A lone histidine sits among the exposed leucines and phenylalanine of a mostly helical site on the target, a DUF7344 domain-containing protein from an unclassified Haladaptatus. The starting design, a 93-residue minibinder, lay across this patch.

Target sequence: MERSSLTEIFRLLGDDRRRRILHAIRARSGPIQIGALVAELVESEGVESRDRIELSLYHNHLPRLSDSGIIEYTFGEDHIVIHELPEPLVSHLLLAEEVDGVRQRR

Starting binder: PSKEQEELVFKMPKKVIKALKALARGEGTKDEVLDAIGEAYRELEKAGISPEDLDAILDFLELFVDKTDGISKEDKEEIKKALEEYKEELKNQ

Predicted starting complex, target first:
């Protein structure tokens, strides 16, 4: 359990929306309302429909994050409970941000 | 993973990403990126990183090649080809 997570950590980081979710989680220190998370994703992704974001959240991202121990999520609840993010996950998330977050207009 | 392995798992991708960013800024070369990728593969393999973990790390690196603006399509394809060749080598272990 403890060290089998390297592959899982890198697989979690492979999805653009999942990295955005992880950044939103990292910025918080309490339960997150799923509606607030959806609103944040809609704002950051621009053209993607809210319905598609919600579907991916409920059927892909939240279950996967819960199975990995990052959050507690029960289908039908309107919030998620956040666990402390593992250091290797955070450090590599920040490495990814160097290319995700430097997508500039220059 | 041992402490040495954990340090390399962060250090090696960081070196590749730095080389990619330098190439994108016109401050580095494609060969420096390829060298960094080869070093990452060899050092992680030598340190005992499992093929499964290494495959996941190579996928993570490919993400950065795709996401880094300012690198020519020709260079991106060559770098991605090198990553794919290392991933294929893992299947033969």
């Amino acid at each position: 359990m403890e060290r089998s997570s390297l592959t899982e950590i890198f697989r979690l980081l492979g999805d653009d929306r999942r990295r955005r979710i992880l950044h939103a989680i990292r910025a918080r220190s309490g339960p997150i309302q799923i509606g607030a998370l959806v609103a944040e994703l809609v704002e950051s992704e621009g053209v993607e429909s809210r319905d598609r974001i919600e579907l991916s959240l409920y059927h892909n991202h939240l279950p996967r994050l819960s199975d990995s121990g990052i959050i507690e999520y029960t289908f039908g609840e309107d919030h998620i409970v956040i666990h402390e993010l593992p250091e290797p996950l955070v450090s590599h998330l920040l490495l990814a941000e160097e290319v995700d977050g430097v997508r500039q207009r220059r | 993973p041992s402490k040495e392995q954990e340090e390399l798992v962060f250090k090696m991708p960081k070196k590749v990403i730095k080389a990619l960013k330098a190439l994108a800024r016109g401050e580095g070369t494609k060969d420096e990126v390829l060298d960094a990728i080869g070093e990452a593969y060899r050092e992680l393999e030598k340190a005992g990183i499992s093929p499964e973990d290494l495959d996941a790390i190579l996928d993570f690196l490919e993400l950065f090649v795709d996401k880094t603006d300012g690198i020519s399509k020709e260079d991106k394809e060559e770098i991605k080809k090198a990553l794919e060749e290392y991933k294929e080598e893992l299947k033969n272990q």

Binder helix 1 ran past that histidine, H92, and the nearby L95, while helix 3 reached from the target's L6 and T7 across F10 to V99. Salt bridges lined the rim. All structures and binding changes described here were computed, not measured.

## Variant 1: P13T+K67A

For the P13T+K67A variant, the predicted affinity improved. In binder helix 1, P13 had only grazed the target's H92, whereas threonine settled against it and formed a hydrogen bond. In helix 3, K67 had paired with the target's D16 but also sat near the like-charged R19; alanine gave up both and brushed V99. Either the new bond or relief of repulsion could explain the gain, and both changes were carried forward.

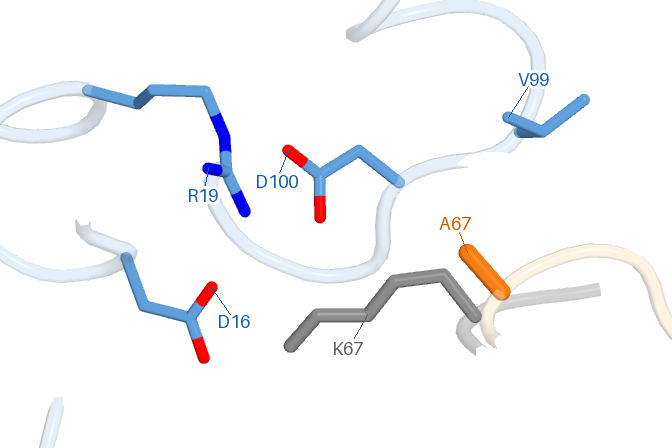
K67A, with the old side chain in gray, the new one in orange, and target residues D16, R19, V99 and D100 in blue. Dashes in these pictures mark polar contacts in a single prediction; some don't hold up in repeat predictions, and the text doesn't count them.

## Variant 2: E52I

Introduced into helix 3, E52I left the computed affinity about the same. Isoleucine lost the glutamate's salt bridge to the target's R11 but kept the contact and backbone hydrogen bond with T7. That bridge probably contributed little, as is common for solvent-exposed ion pairs. The change was not kept.

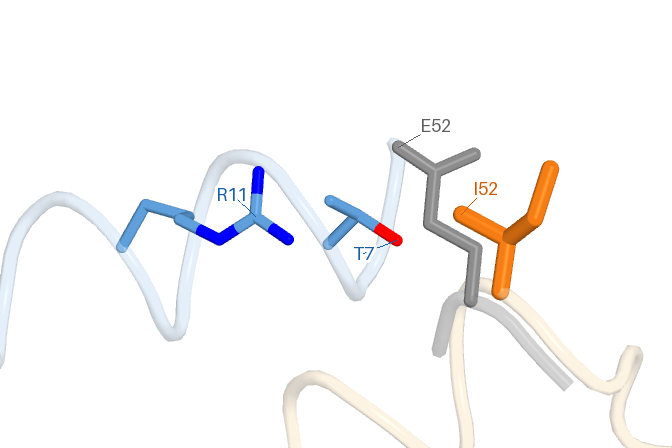
E52I beside target residues T7 and R11.

## Variant 3: D53H

D53H was expected to weaken binding greatly. The aspartate, in helix 3, had rested against the target's L6 and hydrogen-bonded to both the backbone and side chain of T7. Histidine kept only the L6 contact. Its bulky ring may have fitted poorly so close to the target backbone, and D53 stayed.

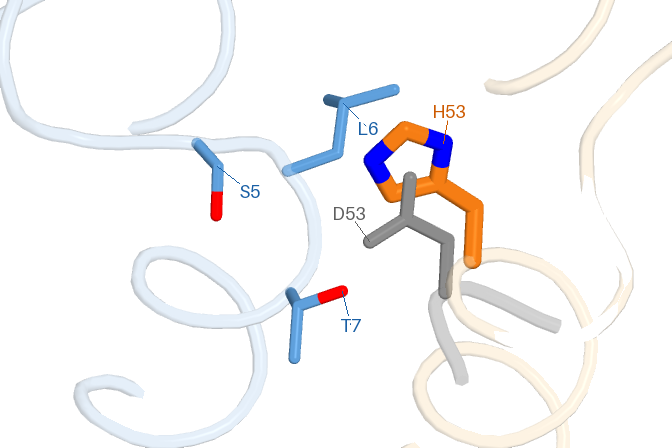
D53H with target residues S5, L6 and T7.

## Variant 4: P1S

With P1S, the modelled affinity rose. The binder's first residue, in a loop, leaned on the target's L6 both before and after, while a salt bridge from binder K3 to target E87 disappeared. These contacts do not explain the gain. The variant became the best design so far.

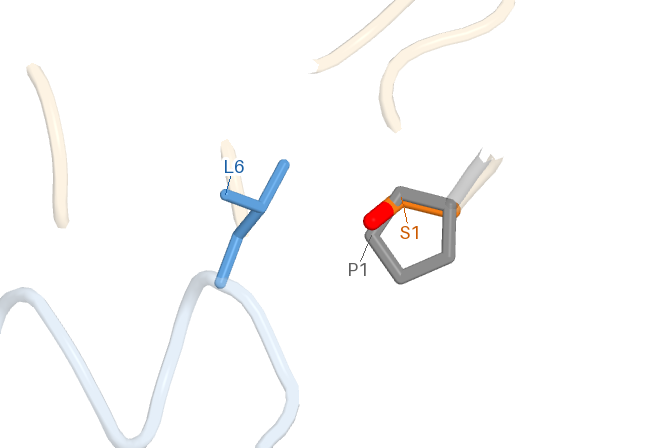
P1S next to target residue L6.

## Variant 5: D53E+E85K

Together, D53E+E85K conserved the predicted affinity. Binder position 85, in helix 4, made no lasting target contact with either charge. The longer glutamate at 53 still met the target's L6 but lost the hydrogen bonds to T7, so their loss alone seems insufficient to explain the histidine result. Neither change was retained.

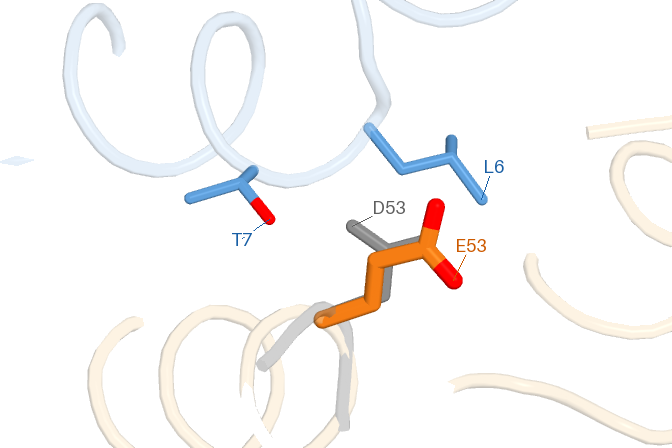
D53E with target residues L6 and T7.

## Variant 6: T13S+D55P

T13S+D55P was predicted to weaken binding. Serine kept the hydrogen bond to the target's H92 but, lacking threonine's methyl group, lost the packing. Proline removed a salt bridge to the target's R11 and, having no amide hydrogen, may also have strained helix 3. Either could have been responsible, and the pair was dropped.

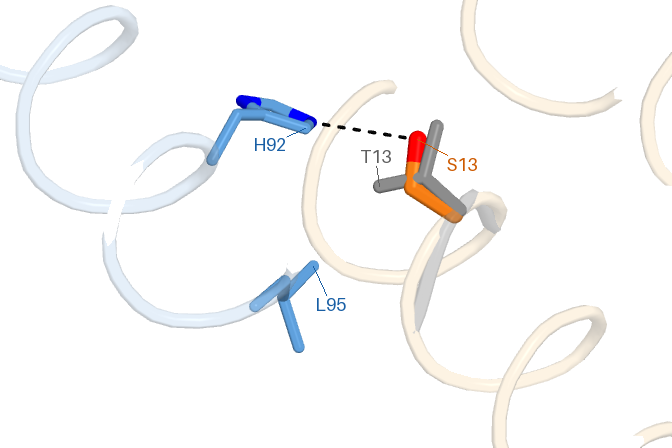
T13S near target residues H92 and L95.

## Variant 7: T13Y+A56T

For T13Y+A56T, the computed affinity declined. Tyrosine lay against the target's H92 and L95 without the hydrogen bond, and binder residue 56, in helix 3, moved from the target's T7 to L6. The whole binder shifted, drawing its V9 away from the target's F10. One or both larger side chains probably did not fit the earlier pose, and neither was kept.

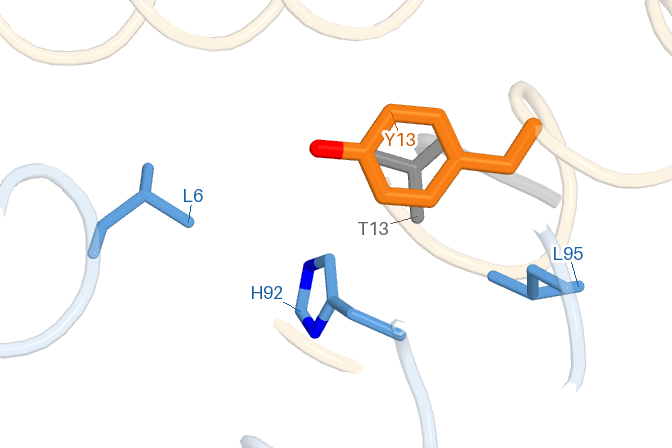
T13Y with target residues L6, H92 and L95.

## Variant 8: E6S+F10L

Placed in helix 1, E6S+F10L compromised the predicted affinity. The short serine scarcely reached the target's P88, where glutamate had rested. Leucine retained the phenylalanine's contacts with the target's S91 and H92 but not L95. Thinner packing along this helix is a plausible cause, and both original residues stayed.

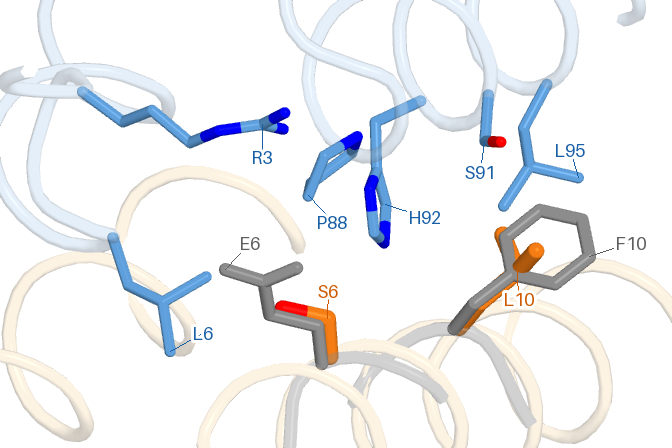
E6S+F10L with target residues L6, P88, S91, H92 and L95.

## Variant 9: E6Q+T68K

E6Q+T68K was expected to leave binding much as it was. Glutamine covered the target's P88 as glutamate had, suggesting that reach mattered more than charge there. In a binder loop, residue 68 traded a glancing contact with the target's V99 for a salt bridge to E98, with no net benefit. The pair was set aside.

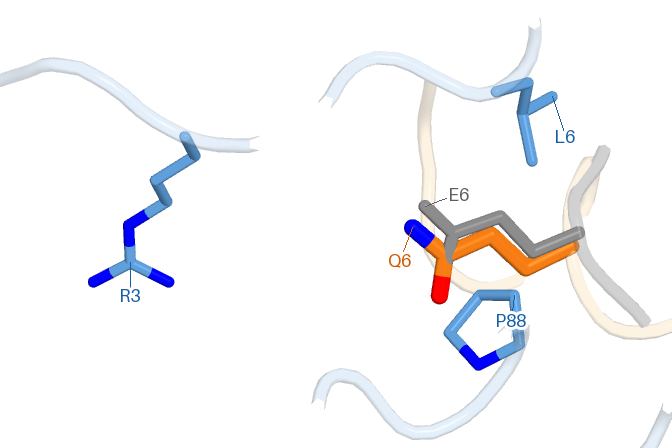
E6Q near target residues R3, L6 and P88.

## Variant 10: F10Y+E52A

With F10Y+E52A, the modelled affinity held steady. Tyrosine spanned the target's S91, H92 and L95 just as phenylalanine had, so the added hydroxyl appeared to be tolerated. Alanine at 52 lost the backbone hydrogen bond to the target's T7 and only skimmed that residue. The best design so far was unchanged.

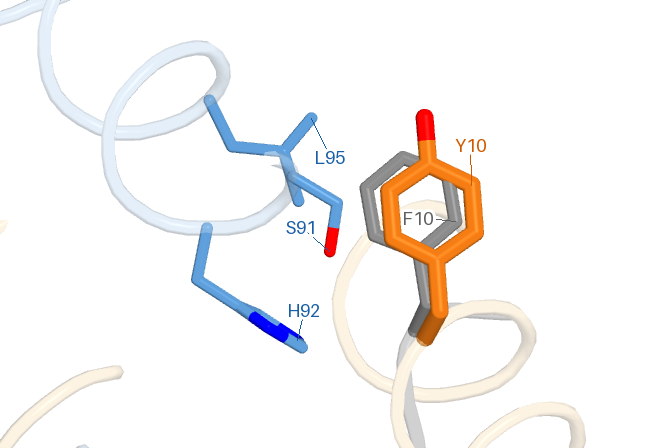
F10Y against target residues S91, H92 and L95.

## Variant 11: D53S+F60M

Introduced into helix 3, D53S+F60M gave a much lower predicted affinity. Serine preserved the hydrogen bonds to the target's T7 but let go of L6. Methionine touched the same target residues as the ring it replaced, F10, L13 and H92, though a flexible chain may fill such a hydrophobic surface less well. This variant alone could not separate the changes, and it was discarded.

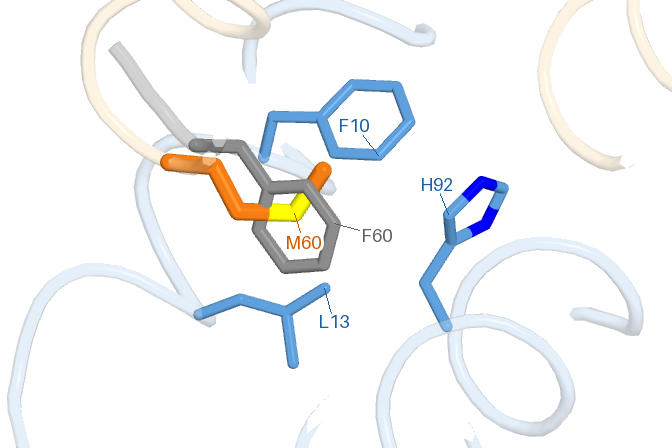
F60M among target residues F10, L13 and H92.

## Variant 12: S1W+F10N

S1W+F10N was expected to weaken binding severely. No reliable pose emerged, so the new contacts could not be read. Asparagine put a small polar group where a ring had covered the target's S91, H92 and L95, and tryptophan added bulk where serine had met L6. Either might have disrupted the interface, and neither went forward.

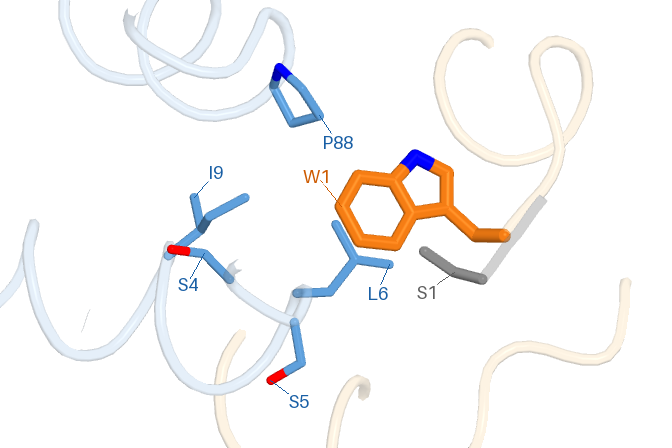
S1W with target residues S4, S5, L6, I9 and P88.

## Variant 13: A67I+D69E

For A67I+D69E, the computed affinity barely moved. Isoleucine, at the end of helix 3, made fuller contact with the target's V99, and glutamate in the following loop reached R103, where aspartate had had no steady partner. Extra contact at this edge apparently added little, and the changes were left behind.

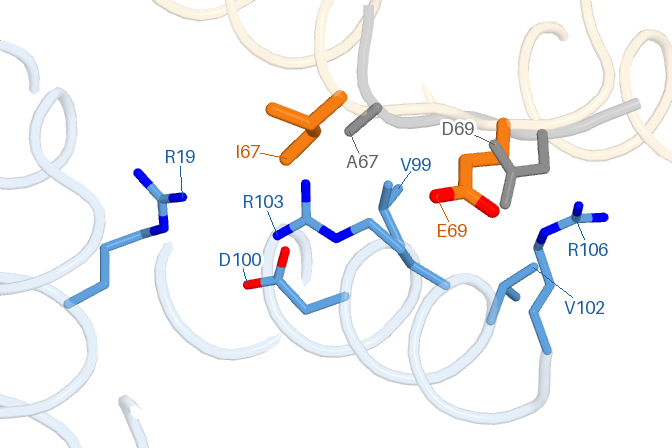
A67I+D69E near target residues V99, D100, V102 and R103.

## Variant 14: I49M+I57T

The combination I49M+I57T lowered the predicted affinity. Binder loop residue 49 only grazed the target's L6 in either form. In helix 3, threonine still met the target's F10, but offered less hydrocarbon and brought a hydroxyl to a greasy contact. That seems the likelier cause, although it was not tested alone. Both isoleucines stayed.

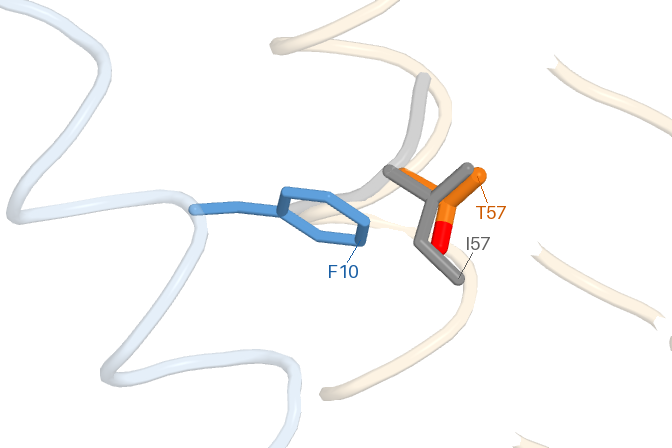
I57T against target residue F10.

## Variant 15: D53S

D53S alone was predicted to leave binding about as it was. Serine again held the hydrogen bonds to the target's T7 while losing L6, so a small polar residue seemed sufficient. By inference, the large drop in variant 11 came from F60M, alone or in combination with the serine. D53 was retained.

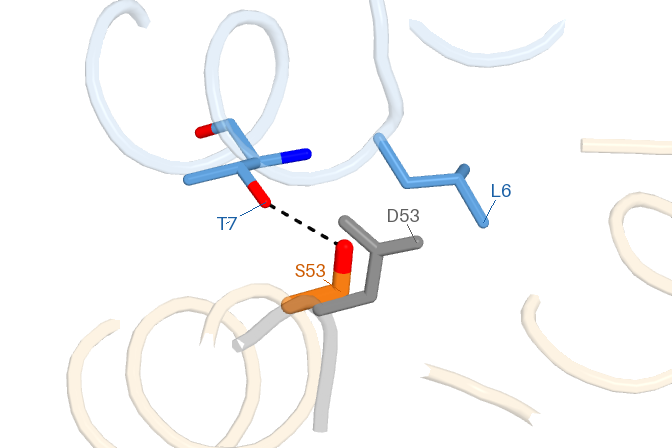
D53S with target residues L6 and T7.

## Variant 16: E7K+F64M

For E7K+F64M, the modelled affinity improved. Binder residue 7, in helix 1, had no stable target contact before or after. Methionine at 64 kept the target's A96 and V99 but released L95, while binder K21, F60 and A67 gained packing against the target's E98, A96 and V99, respectively. Methionine may have let the helices settle closer, though a longer-range effect of the charge reversal cannot be excluded. Both changes were kept.

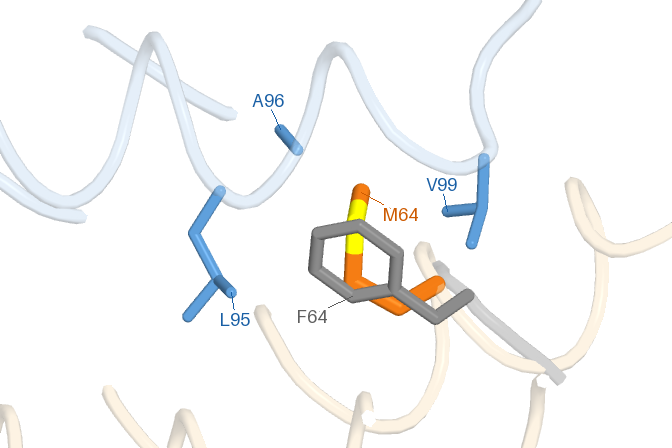
F64M beside target residues L95, A96 and V99.

## What this target wants

The best design overall was variant 16, carrying P1S+E7K+P13T+F64M+K67A. It had a confidently modelled interface and was predicted to bind far better than the starting design.

Final binder: SSKEQEKLVFKMTKKVIKALKALARGEGTKDEVLDAIGEAYRELEKAGISPEDLDAILDFLELMVDATDGISKEDKEEIKKALEEYKEELKNQ

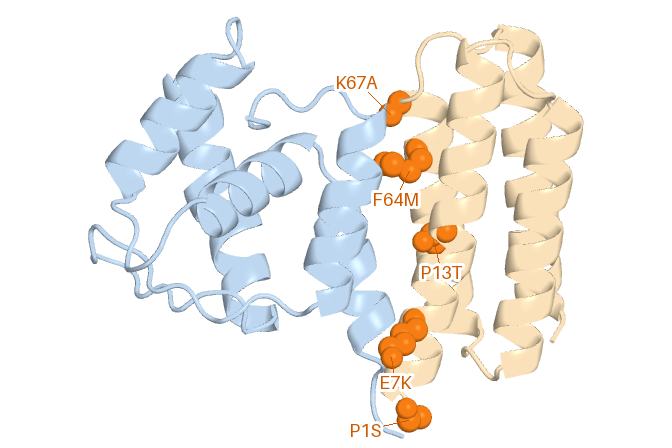
The final complex, with the target in pale blue, the binder in pale orange, and side chains that differ from the start as orange spheres.

The predictions favor a hydrophobic face built from two binder helices. On helix 3, they favor phenylalanine at 60 over the target's F10, L13 and H92, isoleucine at 57 against F10, and a nonpolar residue such as methionine at 64 beside A96 and V99. On helix 1, they favor an aromatic ring at 10 across the target's S91, H92 and L95, a side chain at 6 long enough to reach P88, and threonine at 13 to both touch and hydrogen-bond with H92. Most of these preferences are inferred from paired changes.

Near the target's L6 and T7, serine was preferred to proline at binder position 1, and position 53 accepted aspartate, serine or glutamate but not histidine. The predictions also argue against making the central hydrophobic residues polar, enlarging 13 and 56 together, or combining a trimmed residue 13 with proline in helix 3. Variants that added a salt bridge or extra contact at the rim around positions 68 and 69 brought no predicted gain, so the fit of the central face appears to matter more.